Biochemist: The target is ferrous iron transport protein A, from the Terrabacteria group.

Target sequence: MENHTLSETKPGQRYIVKEIKDEARLVNRLSSMGLLCGSTIDVCQNNRKQPVLIFTRDTLIAIGREESKKIMVGGFENE

Starting antibody Fv: VH: DVQLQESGPGLVKPSQSLSLTCSVTGYSITKKGVWSWIRQFPGNKLEWMGYISYSGGTIFNPSLKSRFSITRDTSKNQFFLKLNSVTTEDTATYYCTRLDFETGGLDFWGQGTSVTVSS VL: DIQLTQTTSSLSASLGDRVTISCRASQDISGLLNWYQQKPDGTVKLLIYYASNLASGVPSRFTASGSGRDYSLAISNLEQEDIATYFCQQIFSKTWTFGGGTKLEIK

The predicted pose of the binder on its target:
Amino acid sequence: MENHTLSETKPGQRYIVKEIKDEARLVNRLSSMGLLCGSTIDVCQNNRKQPVLIFTRDTLIAIGREESKKIMVGGFENE
Amino acid sequence: DVQLQESGPGLVKPSQSLSLTCSVTGYSITKKGVWSWIRQFPGNKLEWMGYISYSGGTIFNPSLKSRFSITRDTSKNQFFLKLNSVTTEDTATYYCTRLDFETGGLDFWGQGTSVTVSS
Amino acid sequence: DIQLTQTTSSLSASLGDRVTISCRASQDISGLLNWYQQKPDGTVKLLIYYASNLASGVPSRFTASGSGRDYSLAISNLEQEDIATYFCQQIFSKTWTFGGGTKLEIK
């Protein structure tokens, strides 16, 4: 299974965060909101040219389009 | 159409608890979205107090510390605030709102209910 | 917390005018900013989401732009119904905050 960026995800689907690329500022901001590698996220909204809205651990997090390209996620497999 | 309406007492004495109800019609509070309480102080300053999500989890503004809670009754399609140990600084108009997942915006607001904290 | 500053607390304009209301964040908020209209009776409506997107049912004479720390709302061809207080709001952080508001009066 290849990983995707958060920017490539589909609304209504659940993913696992695999990697947050390359910026200590980005990593620190997301971790302060509870988003870490290994976190399970639900994608609430992901429209082109707009921020990505996700939900994890009862927290709604809005992530800018450029930031979402730096967050690698893997999908859950359906049974 | 979605409508929100706040209800509760307009006057509360210092050190007591404030309890308010938001009644929602036209949309289930268990469907996608988050349901917030926002207050407006004299002088127009708005403060987000916290929300309860469609799944029942809560997030609060740290400024309210442990004084604040949000609960819900899904069978009545209502959510509630409780603010303990009130002071005159809690005098405000209280709004309940929905955050819409399509926009990330607070797209429906109640009319607001005025609460005065006074001896 | 992220502070949002609306430097102009009130402004007065004539029908048909164009006005611009500014909102400056204490840090870069990556366009995660919304605008609201509060009518004199207290009713609040979402105008703009994600810095520049017009909410459903909002007239096209409302426009907005901005990035980083600096955001603006413009209202063209002012109408009587535009008498209101306008607030910006950020959703960049977990703790949502609002600007202090800009009250628009029409003379």

Every structure and binding effect we discuss is predicted by a model, not measured in a laboratory.

The first mutant has L:Y50->W and L:F92->E, numbering each chain sequentially, with H: for heavy, L: for light and no prefix for the target. L:Y50 rests against Q50 and P51, while L:F92 lies against R29 and hydrogen-bonds to it through its own backbone. If built, would this mutant outbind the starting design?

Structural biologist: Probably not; it is predicted to fall far short, with no reliable binding pose. Extra bulk at L:50 or the lost ring beside R29 could be responsible.

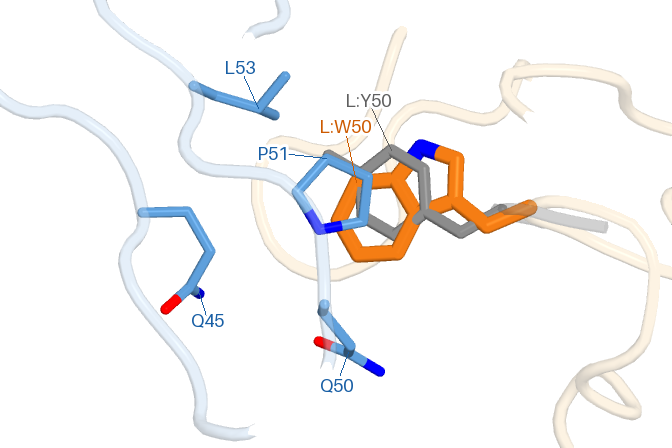
L:Y50->W near Q50 and P51, with the old side chain gray, the new one orange and target residues blue. In every panel, a dashed line is a polar contact in that particular model; a bond that most other predictions lack is treated as absent in the text.

Biochemist: H:G104 grazes L53, and L:F92 meets R29. Is H:G104->R with L:F92->L an upgrade?

Structural biologist: No, it's a predicted downgrade. The pose shifts: the arginine reaches L60, but the leucine leaves R29, and L:N53 loses its hydrogen bond to Q50. A new salt bridge from H:K32 to D42 apparently cannot compensate.

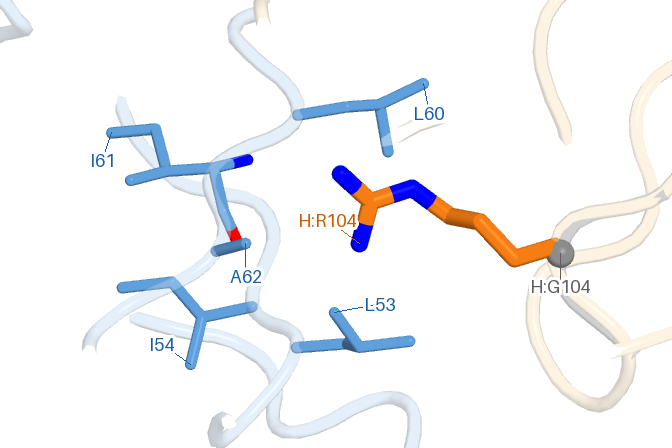
H:G104->R in an overlay near L53 and L60.

Biochemist: L:S30 has no consistent partner, and L:Y50 sits against Q50 and P51. With L:S30->H and L:Y50->D, would binding suffer?

Structural biologist: Yes, predicted binding suffers. In a shifted pose, histidine meets P51 and aspartate hydrogen-bonds to N47, but H:F101 leaves L60 and L:L32 leaves A62. The new contacts seem a poor trade for that nonpolar packing.

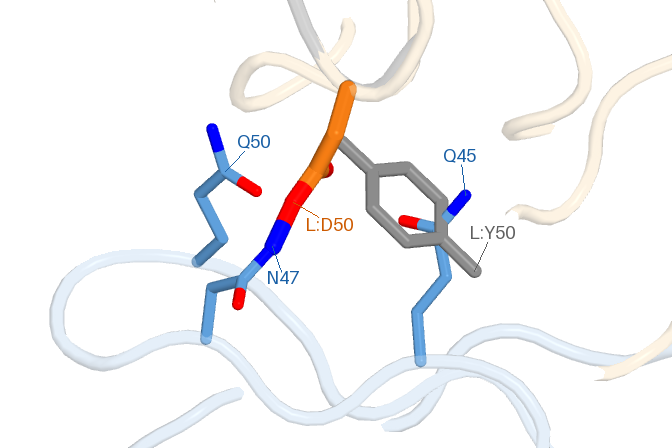
L:Y50->D in an overlay near Q45, N47 and Q50.

Biochemist: H:T58 brushes D58, L:Y50 covers Q50 and P51, and L:F92 meets R29. True or false: H:T58->K, L:Y50->R and L:F92->H would cost some binding.

Structural biologist: True, the predicted loss is large, and no dependable pose emerges. Replacing two broad rings with more polar groups may remove useful packing, though no single swap can be blamed.

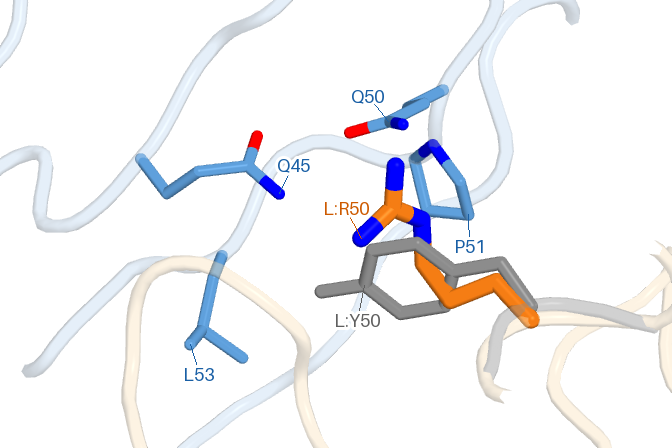
L:Y50->R in an overlay near Q50 and P51.

Biochemist: H:Y54 lies against F55, and H:F101 against C44, L53 and L60. Should I expect H:Y54->F with H:F101->W to leave binding intact, or change it?

Structural biologist: Change it for the better, by prediction, making this the running best. Both residues keep their partners. These strand residues are nonpolar, so a larger ring at H:101 or dropping the hydroxyl at H:54 may suit them.

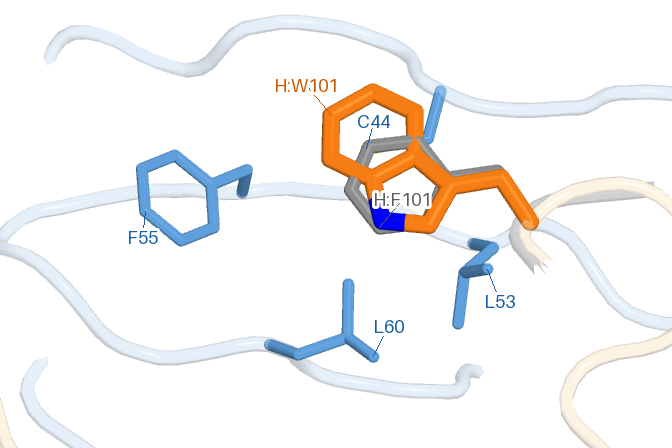
H:F101->W beside C44, L53, F55 and L60.

Biochemist: H:I59 contacts D58 and T59, and L:K94 contacts M33 and T59. Would a mutant with H:I59->T and L:K94->Q beat the running best?

Structural biologist: Probably not; its computed binding is far worse. Yet threonine hydrogen-bonds to the D58 backbone, H:S55 also bonds to D58, and glutamine keeps lysine's partners. The contacts don't explain so large a drop.

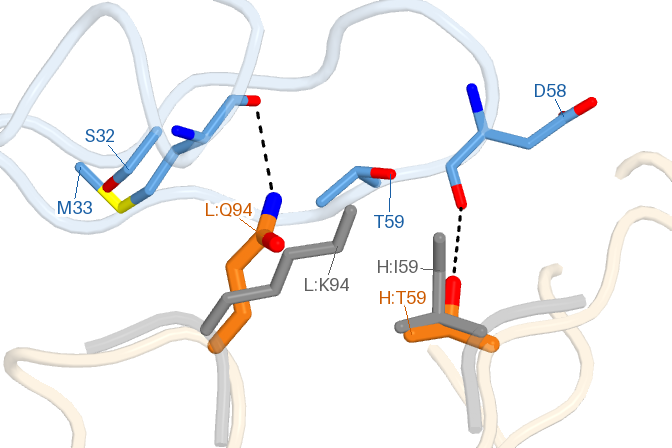
L:K94->Q and H:I59->T beside M33, D58 and T59.

Biochemist: H:W101 covers C44, L53 and L60, while L:L32 covers P51 and A62. Is H:W101->L with L:L32->N an upgrade?

Structural biologist: No, it's a steep predicted downgrade, and the antibody cannot be placed with confidence. Shrinking one side chain and making the other polar plausibly weakens two hydrophobic patches at once.

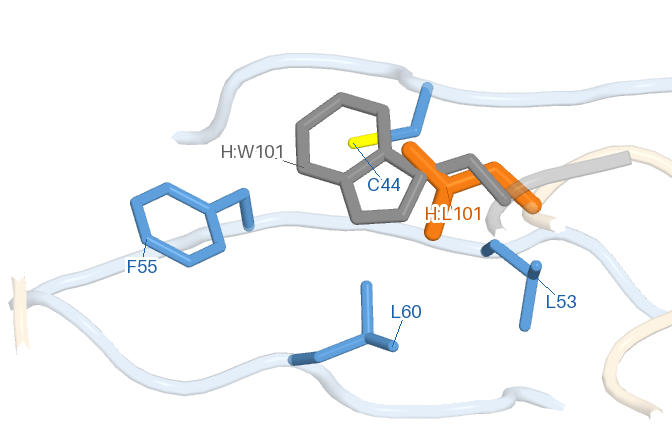
H:W101->L beside C44, L53, F55 and L60.

Biochemist: With L:L32 on P51 and A62, and L:F92 on R29, would binding suffer from L:L32->V and L:F92->L?

Structural biologist: Yes, modelled binding suffers badly, despite new heavy-chain hydrogen bonds to D58. Valine keeps both partners, but leucine only skims R29 and loses the backbone hydrogen bond. A flat ring may support the arginine better, though the smaller valine could also contribute.

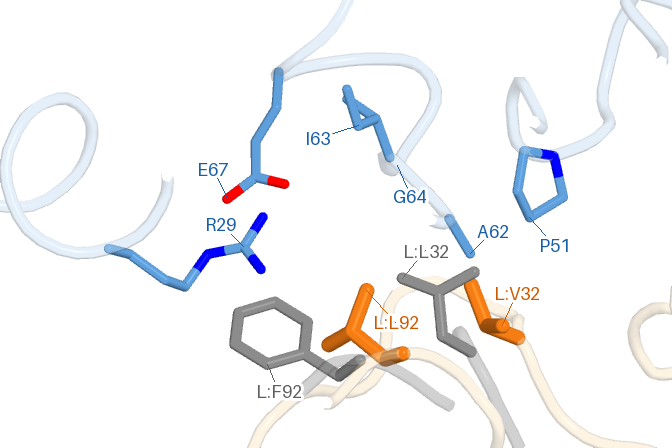
L:L32->V and L:F92->L beside R29, P51 and A62.

Biochemist: H:E102 hydrogen-bonds to Q45, framework residue L:Y49 grazes Q50, and L:S93 grazes M33. True or false: H:E102->D, L:Y49->V and L:S93->G would cost some binding.

Structural biologist: False; predicted binding improves, and all three enter the running best. Aspartate bonds to Q45 through its backbone, valine has no regular partner, and glycine still grazes M33. The benefit may be indirect, since H:W101 gains contact with F55, and both its backbone and L:Y50 now hydrogen-bond to Q45.

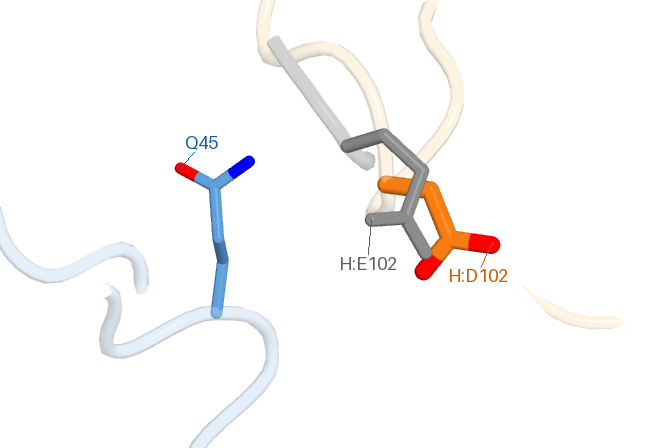
H:E102->D beside Q45.

Biochemist: H:Y51 hydrogen-bonds to the L60 backbone, and H:S53 sits against F55. Should H:Y51->A with H:S53->R leave binding intact, or change it?

Structural biologist: Change it, much for the worse in the prediction, which gives no trustworthy pose. Alanine lacks the tyrosine's hydroxyl, and arginine may crowd F55.

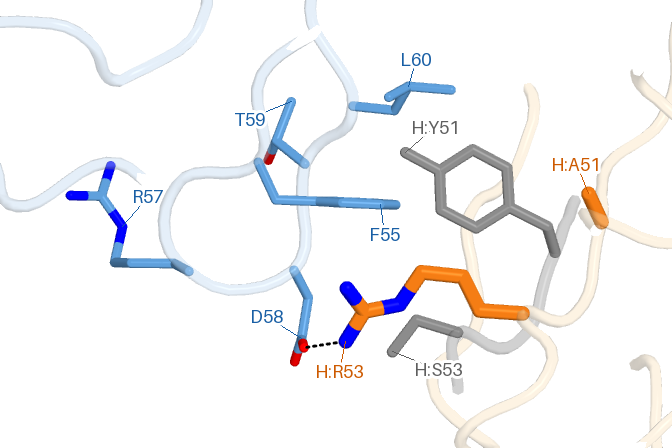
H:S53->R and H:Y51->A beside F55 and L60.

Biochemist: H:F54 leans on F55, and H:I59 on D58 and T59. If built, would H:F54->K with H:I59->S beat the running best?

Structural biologist: Probably not; it is expected to fall short. Lysine makes no lasting contact, and serine hardly reaches D58 and T59, so lost packing is the likely cause.

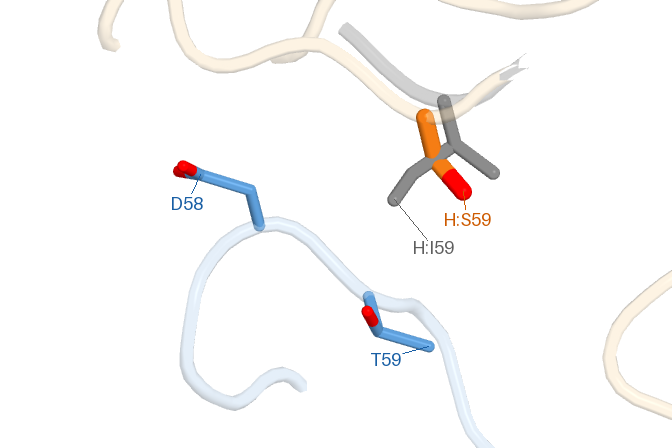
H:I59->S beside D58 and T59.

Biochemist: The H:D102 backbone bonds to Q45, and L:L32 touches P51 and A62. Is H:D102->E with L:L32->I an upgrade?

Structural biologist: Yes, it's a predicted upgrade and becomes the running best. The restored glutamate keeps the backbone bond, while isoleucine adds I63 to P51 and A62. Its branching may fit this nonpolar surface better, but neither swap is tested alone.

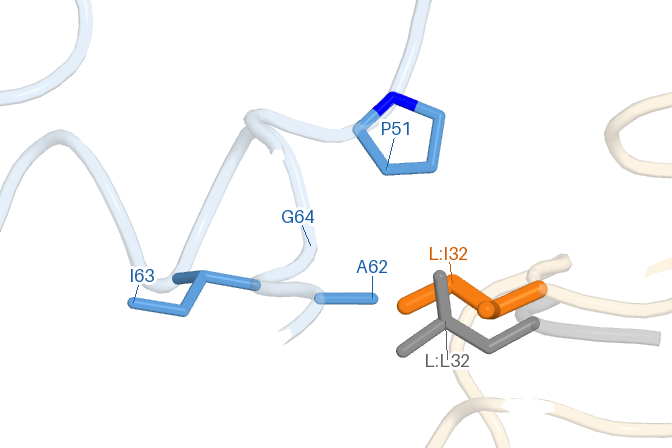
L:L32->I beside P51, A62 and I63.

Biochemist: H:Y51 bonds to the L60 backbone, H:G57 brushes D58, and L:K94 lies along M33 and T59. With H:Y51->T, H:G57->R and L:K94->S, would binding suffer?

Structural biologist: Yes, severely by prediction, with no convincing pose. Threonine and serine are probably too short to keep the old contacts, and arginine may not fit where glycine does.

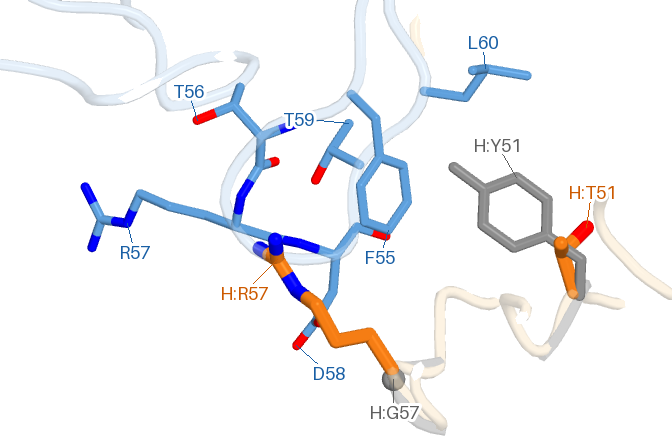
H:G57->R and H:Y51->T in an overlay near D58 and L60.

Biochemist: H:S53 rests on F55, and H:S55 skims F55 and D58. True or false: H:S53->P with H:S55->I would cost some binding.

Structural biologist: True, much of the computed binding is lost, and the pose is uncertain. Proline may distort this CDR-H2 loop, or isoleucine may crowd it.

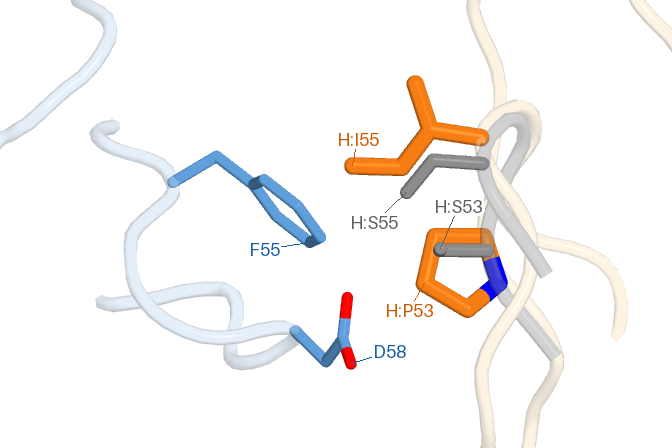
H:S53->P and H:S55->I beside F55 and D58.

Biochemist: H:I59 contacts D58 and T59, while L:S30 now grazes P51, G64 and E67. Should I expect H:I59->L with L:S30->L to change binding?

Structural biologist: Expect it to stay about intact, so the running best stands. L:L30 settles against E67, but H:L59 loosens on D58 and T59, and L:I32 loses I63. The gain and losses may cancel.

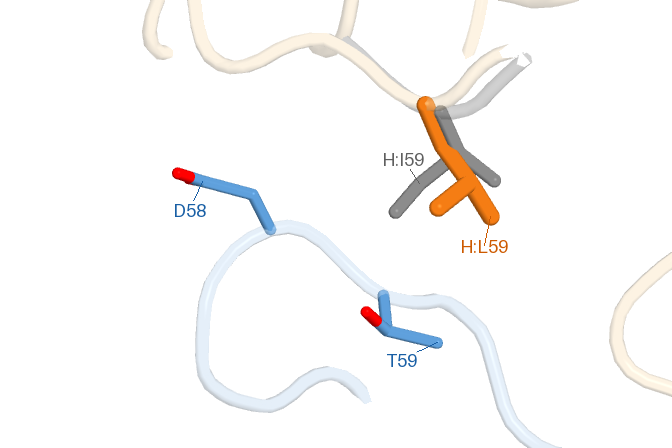
H:I59->L beside D58 and T59.

Biochemist: H:G57 brushes D58, H:W101 covers C44, F55 and L60, and the H:W101 and H:E102 backbones bond to Q45. Would H:G57->T, H:W101->E and H:E102->D together beat the running best?

Structural biologist: Probably not; predicted binding falls far short. Threonine gains a hydrogen bond to D58 and aspartate keeps its bond to Q45, but H:E101 loses L60 and Q45, and H:I59 loses its packing. Putting a charge on the hydrophobic patch is a likely contributor.

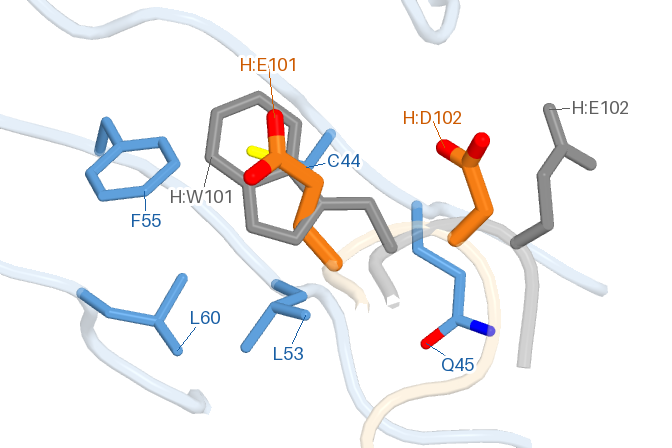
H:W101->E and H:E102->D beside C44, Q45, F55 and L60.

Biochemist: H:Y51 bonds to the L60 backbone, and H:G57 just reaches D58. Is H:Y51->R with H:G57->N an upgrade?

Structural biologist: No, it's a large predicted downgrade without a credible pose. Every mutant replacing H:Y51 fares this way, suggesting that its ring and hydroxyl matter, although each also carries another swap.

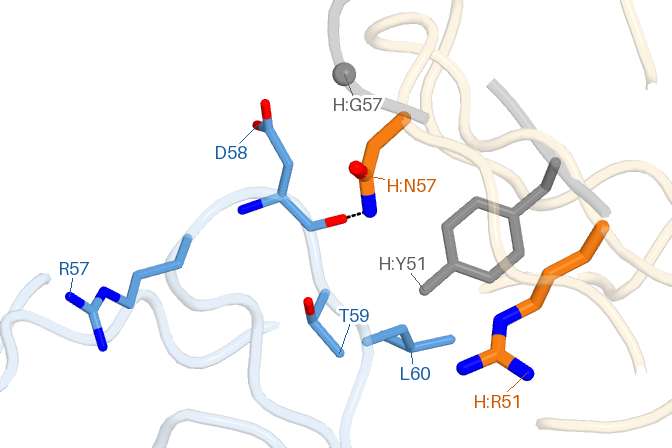
H:Y51->R and H:G57->N beside D58 and L60.

Biochemist: Which design is best overall?

Structural biologist: The one carrying H:Y54->F, H:F101->W, L:L32->I, L:Y49->V and L:S93->G, with H:E102 back as it began. It is predicted to bind far better than the start, with a confidently modelled interface.

Final sequence: VH: DVQLQESGPGLVKPSQSLSLTCSVTGYSITKKGVWSWIRQFPGNKLEWMGYISFSGGTIFNPSLKSRFSITRDTSKNQFFLKLNSVTTEDTATYYCTRLDWETGGLDFWGQGTSVTVSS VL: DIQLTQTTSSLSASLGDRVTISCRASQDISGILNWYQQKPDGTVKLLIVYASNLASGVPSRFTASGSGRDYSLAISNLEQEDIATYFCQQIFGKTWTFGGGTKLEIK

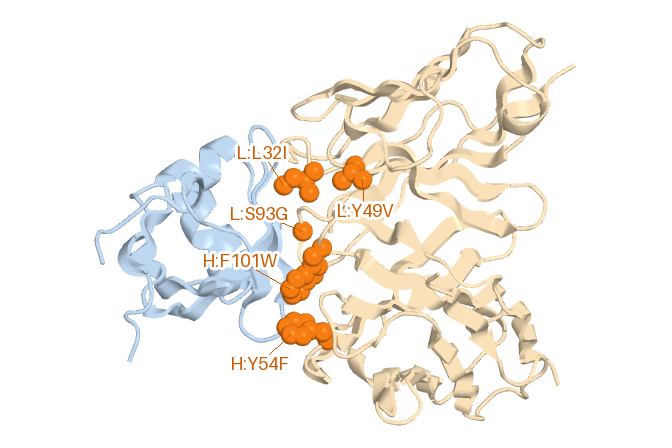
The final complex, with the target pale blue, the antibody pale orange and side chains that differ from the start as orange spheres.

Biochemist: What does this target want from a binder?

Structural biologist: The predictions favor nonpolar cover for its strands: tryptophan at H:101 over C44, F55 and L60, phenylalanine at H:54 against F55, and isoleucine at L:32 over P51, A62 and I63. Isoleucine, or perhaps leucine, suits H:59.

They also favor keeping H:Y51 for its bond to the L60 backbone, L:Y50 at Q45, Q50 and P51, L:F92 against R29, and the long L:K94 along M33 and T59. H:102 bonds to Q45 through its backbone, and both glutamate and aspartate appear in improved designs.

Because the swaps come in groups, each preference is an inference. With that caution, the predictions argue against small or charged replacements for the interface rings, bulk or proline at the small CDR-H2 positions, and giving up hydrophobic packing for extra hydrogen bonds.